# Fitting a helical minibinder to a Clostridium regulatory protein

Much of this site is built from loops, which mix oily side chains with exposed backbone and have charged residues close by. A binder must cover the nonpolar patches without stranding polar groups that would otherwise bond to water. The target is a regulatory protein from Clostridium, possibly a single domain of it, and the binder is a 63-residue miniprotein. Every structure and binding outcome here comes from computer prediction, not experiment.

Target sequence: MYEKTIDILKKIGVNYKEIKHEVIFHDHKAAKVKKIFSLEGIETKTLLLKTKREDLYAFTTIEAKKLYPSIIKKLLNERIAMASSEEILLYTGCFPGCVAPFGYAKEISLIVDSEIFQYDKLIFSPGVPMKTVEITTADFSKLLKKIDNKVMYFFPSRN

Starting binder: MTVEEIEAIIEYLKMMEKEFREEYEENYDLDDDDDDDYDDEYFQKMYEFSQIISFFEYLLLEQ

Predicted complex (target, then binder):
Amino acid sequence: MYEKTIDILKKIGVNYKEIKHEVIFHDHKAAKVKKIFSLEGIETKTLLLKTKREDLYAFTTIEAKKLYPSIIKKLLNERIAMASSEEILLYTGCFPGCVAPFGYAKEISLIVDSEIFQYDKLIFSPGVPMKTVEITTADFSKLLKKIDNKVMYFFPSRN
Amino acid sequence: MTVEEIEAIIEYLKMMEKEFREEYEENYDLDDDDDDDYDDEYFQKMYEFSQIISFFEYLLLEQ
């Protein structure tokens, strides 16, 4: 997964920061990397979701946000579950908890939280626990239009 | 920590992840309202399992 993620950035001509860092025990990993390496982007997380029909979705959202599963259920019109750690490795080649926001075979659909585009940059995992990547949200939008995966947008609920 | 200790921790964490997911799936048909708090807790805990397992799997590779 790591190489596929970087290869896509290179092919599209996205300017990116790539940081190699020590692996941090799960708590506040992205925030610690951001502070140490003076990154500016909003921290994101990606979750691999599975339906009863075994359809797979990579859902990318802001690290600090709740997941709002009812909105995703309405978007998909299906019940959803998290893929297990074994399923994440099997289907994506990512380390569990390090799921990348892109780089998948076209059969895996992407759900992207539209709130990410309120920020100038985002920070994400490229599928391995010792690497962190920062790109502009404008370049992320461009990338999403060029890949062959189905892309759906998650819109946060109204207050 | 020894390799054997790390492997035992990973196996235990994967077992806990499986049991937690199975418990959630047993209650899946009991949701007759929009209970986002229960479903959100499930997803948050599954995400935490995956992060902790990833940490120990990476430690194992560094051995």

In the starting model, the binder's first helix makes mostly polar contacts, including salt bridges from K14 and R21 to the target's E86 and E87. Its second helix lays F43, Y47, F55 and Y58 against largely nonpolar surface. Each trial modifies the baseline, meaning the leading design at that point.

## Trial 1: S54G

S54G, in the second helix, comes out ahead in the prediction. The binder's serine rests against the target's P96 and hydrogen bonds to its backbone, whereas glycine only grazes F95 and P96. The binder also loses D29's salt bridge to target R79 and S50's hydrogen bond to target G97.

These losses do not explain the gain, though removing a side chain may let the helix settle more comfortably against the loop. G54 joins the baseline.

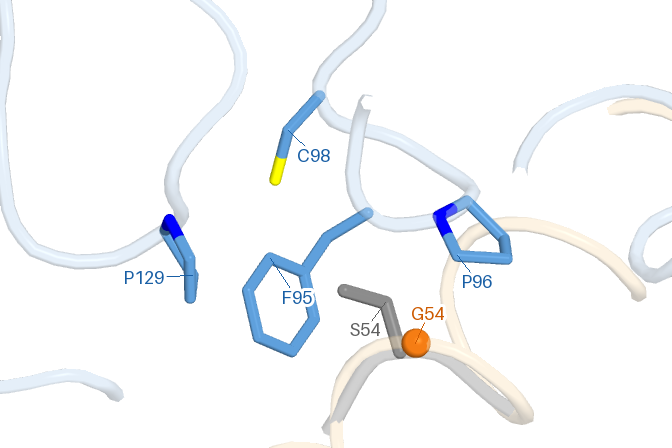
S54G beside target F95, P96, C98 and P129, with the old side chain in gray, the new one in orange and target residues in blue. Only one of the repeated predictions is pictured each time, with dashes for its possible hydrogen bonds; the discussion ignores those that don't recur across predictions.

## Trial 2: E17R, D40E, S50A and F55Y

Together, E17R in the first helix and D40E, S50A and F55Y in the second underperform badly in silico. In the baseline, E17 hydrogen bonds to target S85, and D40 to the backbone of target L67. S50 touches the target's P96, and F55 covers its V23, I24 and F25.

The variant has no reliable predicted placement, so its contacts cannot be read. Reversing the charge at 17 could be costly, as could bringing a hydroxyl onto a nonpolar patch at 55, but neither is tested alone. All four are dropped.

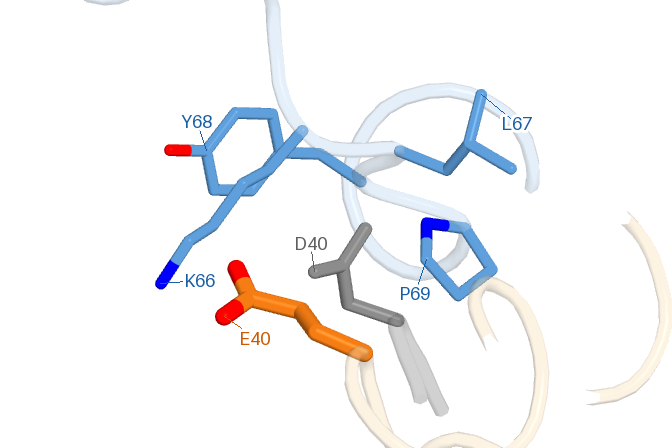
The D40E substitution, shown with target K66, L67, Y68 and P69.

## Trial 3: D39A

D39A, early in the second helix, is expected to help. The aspartate lies against the target's P69, while alanine makes no consistent contact. Binder Y24 now touches target P69 and A81 and hydrogen bonds to the backbone of I80, although binder F43 loses target A81 and S50 loses P96.

An aromatic ring plausibly makes a better neighbor for proline than a carboxylate does, and alanine also favors helices. A39 is kept.

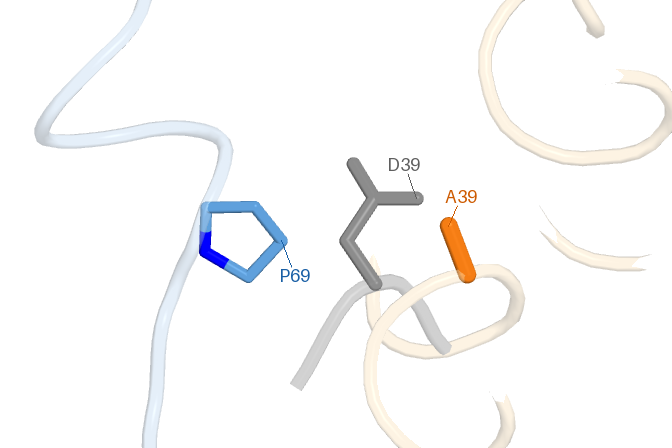
D39A next to the target's P69.

## Trial 4: S50Q

With S50Q, midway along the second helix, the design outperforms the baseline in silico. Serine only brushes the target's S85, I88, P96 and G97. Glutamine reaches M82 and hydrogen bonds to the backbone of A83, while binder I53 gains contact with target P96.

The longer side chain seems suited to this mixed surface, offering methylene groups to the methionine and an amide to the backbone. Q50 is carried forward.

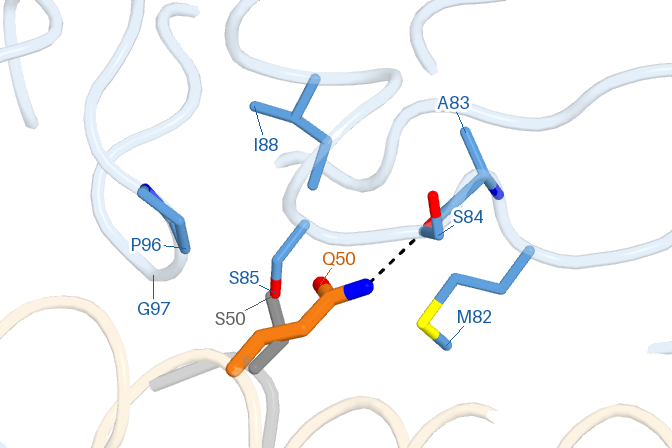
S50Q among target M82, A83, S84, S85, I88, P96 and G97.

## Trial 5: D40P

The prediction puts D40P, in the second helix, behind the baseline. Aspartate touches target P69, and proline touches both Y68 and P69. Binder R21 and D36 gain hydrogen bonds, but Y24, Y28 and Y47 lose their respective contacts with target P69, K73 and L67.

The ring may nudge the binder away from a better fit, and proline also lacks the backbone NH used in helical hydrogen bonding. D40 stays.

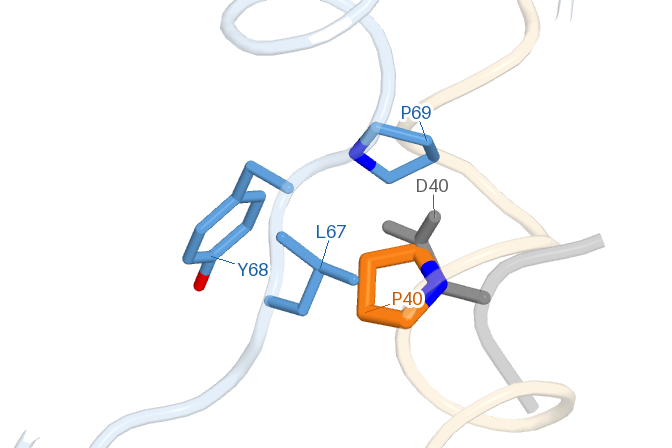
D40P alongside target L67, Y68 and P69.

## Trial 6: Y28D

Y28D, at the end of the first helix, leaves the prediction about level. Tyrosine leans on the target's K73 and R79. Aspartate forms salt bridges with both, and its backbone hydrogen bonds to R79.

Charge pairing looks attractive, but exposed salt bridges compete with water and may merely replace what the ring provided. The baseline retains Y28.

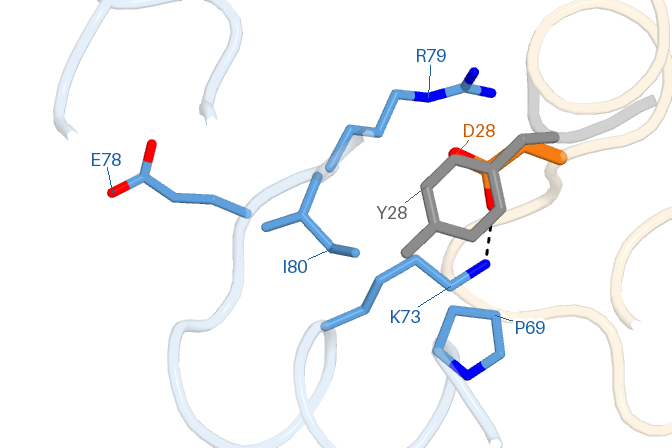
Y28D near target P69, K73, E78, R79 and I80.

## Trial 7: E57K

E57K, late in the second helix, makes little difference in silico. Glutamate contacts the target's F95, and lysine contacts F95 and P96. Since opposite charges fare alike, the carbon portion of the side chain probably matters more than its tip. The substitution is not adopted.

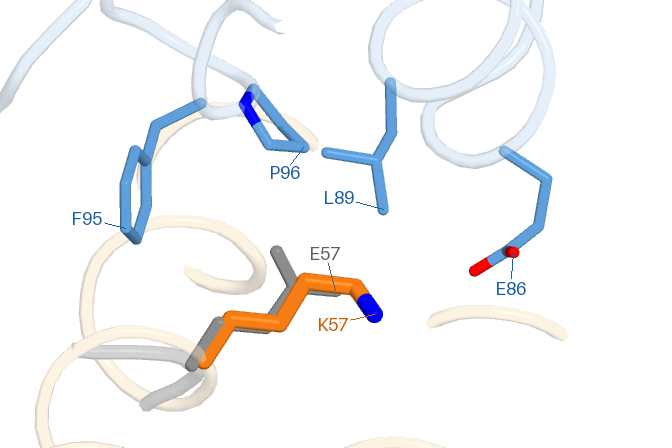
E57K with target E86, L89, F95 and P96.

## Trial 8: D40Y

D40Y is expected to hurt. Tyrosine trades the aspartate's contact with target P69 for K66 and Y68, and binder D36 gains hydrogen bonds to target S70. However, binder Y24, Y28 and Y47 lose the same contacts as they do with proline.

Two quite different rings thus cause a similar rearrangement, suggesting that extra contact here comes at the expense of the surrounding interface. The aspartate remains.

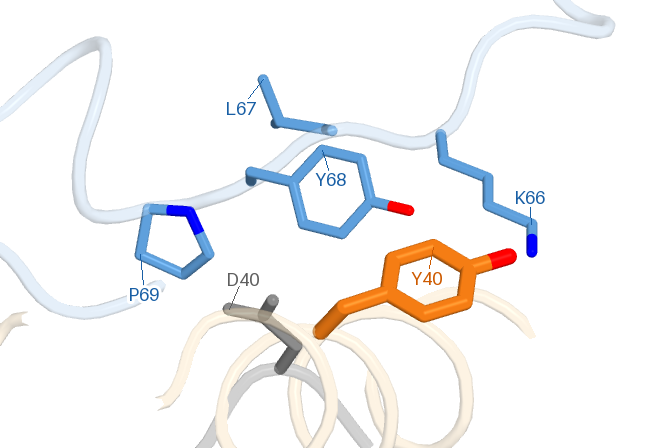
D40Y beside target K66, L67, Y68 and P69.

## Trial 9: M46Y

M46Y, in the second helix, underperforms in silico. Methionine simply nestles against the target's M82. Tyrosine touches M82 and S84 and hydrogen bonds to the backbone of M82, A83 and S84, while binder F43 loses target L49.

The richer contacts do not account for the setback. A flexible, nonpolar side chain may just fit here more easily than a rigid ring. M46 is retained.

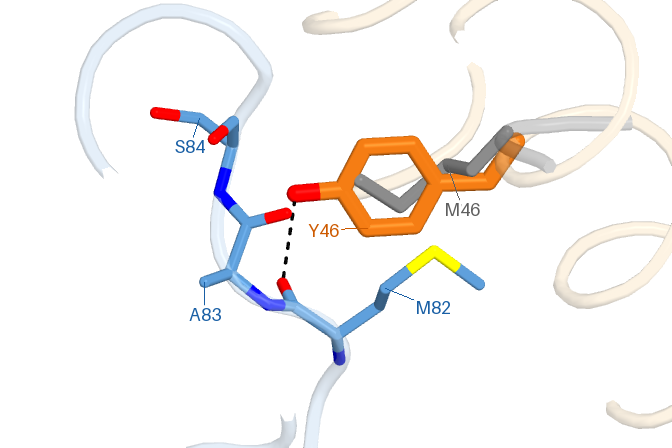
M46Y against target M82, A83 and S84.

## Trial 10: D40W

D40W comes out behind in the prediction. Tryptophan lies against target K66 and L67 in place of P69. Binder A39 picks up P69, and D36 bonds to target S70, but Y24 loses P69 and Y47 loses target L67 and M82.

Again, a ring at this position appears to unsettle aromatic contacts elsewhere. The baseline is unchanged.

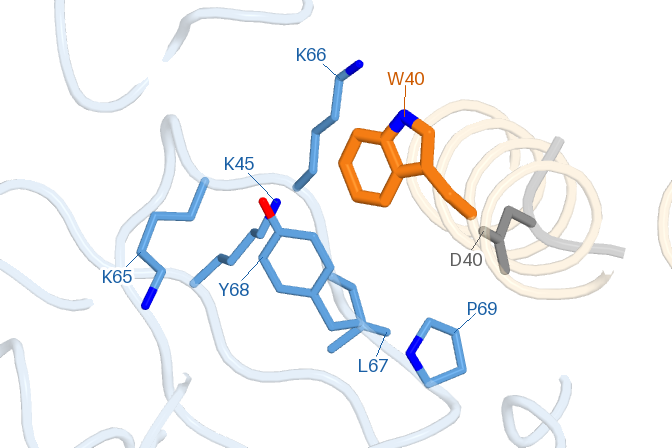
D40W with target K45, K65, K66, L67, Y68 and P69.

## Trial 11: D40F

The design with D40F also trails the baseline in silico. Phenylalanine touches target K66 instead of P69, and binder D36 again bonds to target S70. Binder Y24 lets go of target P69 and A81 and loses its hydrogen bond to I80.

Phenylalanine has no hydroxyl, so that group is unlikely to be the main trouble with tyrosine. D40 stays in place.

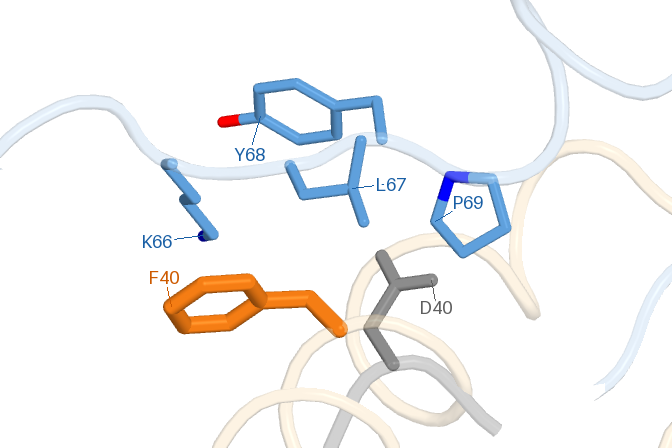
D40F near target K66, L67, Y68 and P69.

## Trial 12: Y28E, Q44N, E57L and L61M

Y28E in the first helix, combined with Q44N, E57L and L61M in the second, outperforms the baseline in silico. E28 replaces tyrosine's contacts with target K73 and R79 with a salt bridge to K73. N44 touches target L67 and hydrogen bonds to its backbone, where glutamine hardly reached it.

L57 covers target F95 and P96, where glutamate met only F95, and M61 makes firmer contact with F95 than leucine did. Binder F43 loses target L49, and I53 loses P96.

Each new side chain is a reasonable chemical match for its neighbors, but none can be credited individually. All four enter the baseline.

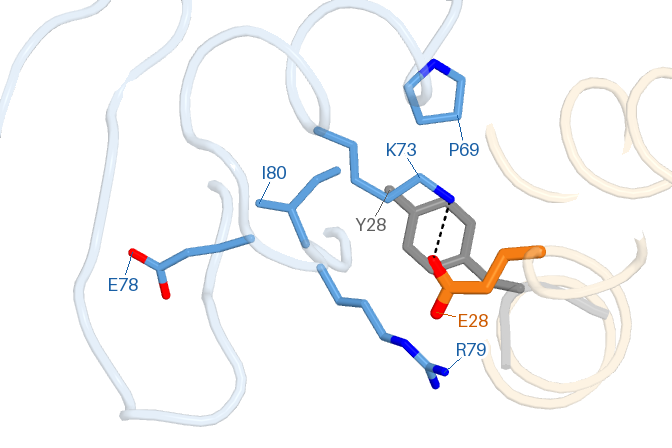
The Y28E substitution, shown with target P69, K73, E78, R79 and I80.

## Trial 13: Q51K

For Q51K, in the second helix, the prediction is essentially a tie. Glutamine rests against the target's H26. Lysine instead forms a salt bridge with E63 and a hydrogen bond to the backbone of D27. Binder Y47 also bonds to E63, and D40 touches target P69.

The cost of pulling charged groups from water may cancel the new bonds. Q51 stays.

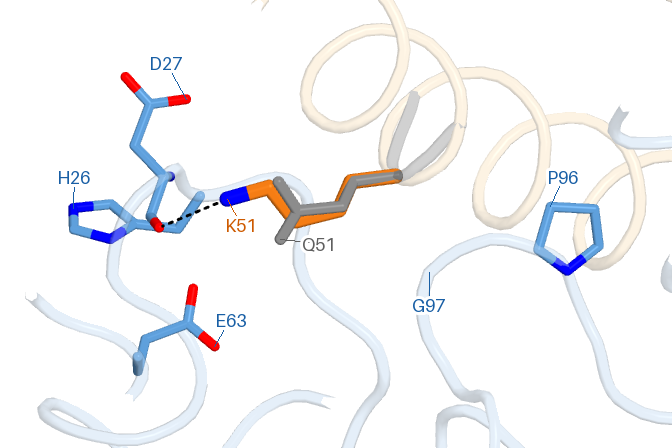
Q51K among target H26, D27, E63, P96 and G97.

## Trial 14: D40Y

On the updated baseline, D40Y again underperforms in silico. Aspartate only skims the target loop from K66 to P69, while tyrosine presses against K66 and L67. Binder A39 and Y42 gain contacts, but Y24 loses target P69, Y47 loses target L67, and N44 loses its hydrogen bond to that residue.

Every ring tried at position 40 separates Y24 from P69, a possible common cause of their poorer predictions. D40 is kept.

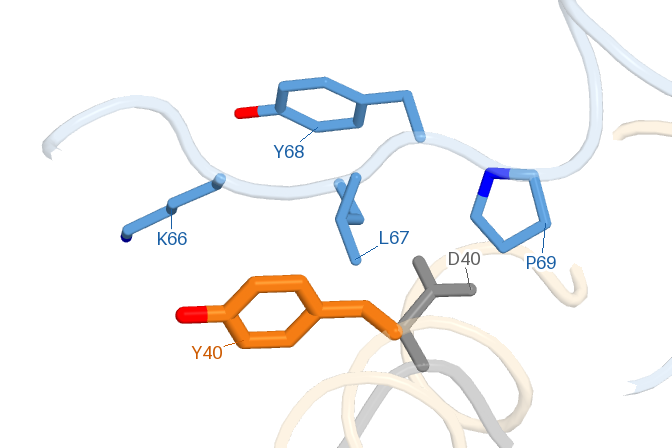
D40Y in the updated binder, beside target K66, L67, Y68 and P69.

## Trial 15: D29K, F43W, N44D and Q51K

D29K in the connecting loop, with F43W, N44D and Q51K in the second helix, falls far behind in the prediction. K29 gives up the aspartate's salt bridge to target R79 and finds no lasting partner. W43 keeps phenylalanine's contacts with target L67, P69, I80 and M82 and adds L49. D44 preserves the bond to L67, and K51 pairs with target E63 while still touching H26.

Meanwhile, binder Y47 bonds to E63 but loses L67, and both Y47 and Q50 lose M82. Q51K alone was neutral, so suspicion falls on the other substitutions or their combination. Charge repulsion at 29 and crowding at 43 are possibilities. None is carried forward.

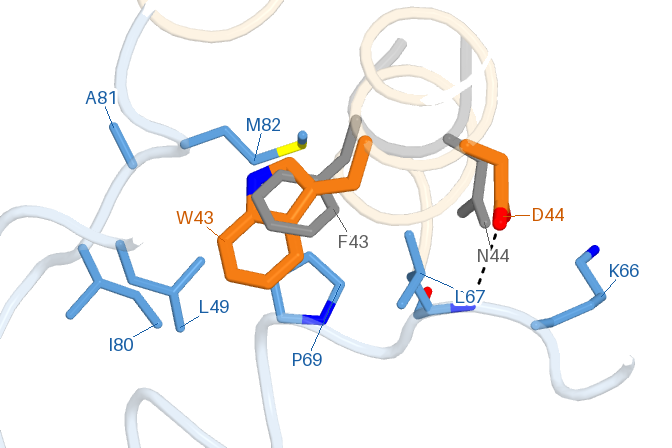
F43W and N44D with target L49, K66, L67, P69, I80, A81 and M82.

## Trial 16: E28D

E28D, at the end of the first helix, performs about as well as the baseline in silico. Glutamate pairs with target K73 alone. Aspartate forms salt bridges with K73 and R79 and adds a backbone hydrogen bond to R79. As in trial 6, these bonds bring no clear predicted benefit, suggesting a tolerant position. E28 remains.

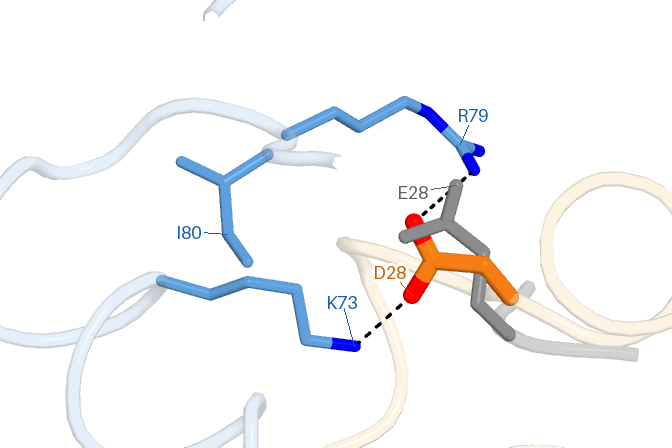
E28D beside target K73, R79 and I80.

## The resulting design

The best design is the one from trial 12, carrying Y28E, D39A, Q44N, S50Q, S54G, E57L and L61M. It far outperforms the starting binder in silico, and its interface is predicted with confidence.

Final binder: MTVEEIEAIIEYLKMMEKEFREEYEENEDLDDDDDDDYADEYFNKMYEFQQIIGFFLYLLMEQ

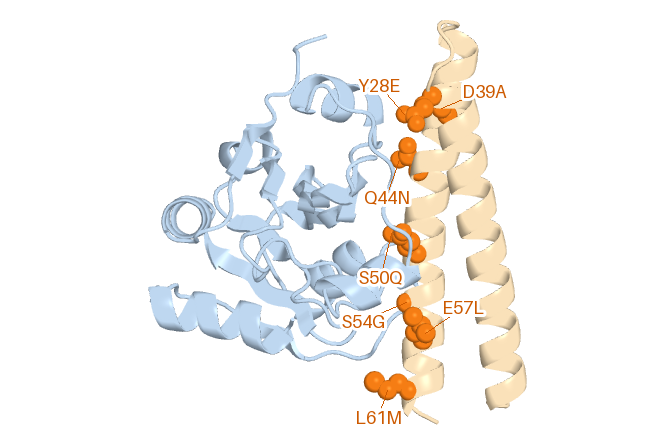
The whole final complex, with the target in pale blue, the binder in pale orange and side chains that differ from the start as orange spheres.

## What this target wants

The predictions favor a binder with broad nonpolar coverage. Binder Y24, F43, M46 and Y47 cover the region around target L67, P69 and M82. I52, F55 and Y58 meet the patch around target V23, F25 and P129, while L57 and M61 cover F95.

Polar side chains complete the modelled interface. Binder Q50 and N44 bond to exposed target backbone, E17 bonds to target S85, and K14, R21, E28 and D29 pair with opposite charges. Many of these residues are never varied alone, so their individual importance is uncertain.

The clearest predicted preferences are for alanine at binder position 39, glutamine at 50 and glycine at 54. Positions 28, 51 and 57 tolerate the single substitutions tried. The predictions argue against proline or aromatics at 40 and tyrosine at 46, and they give no reason to chase extra salt bridges or hydrogen bonds for their own sake.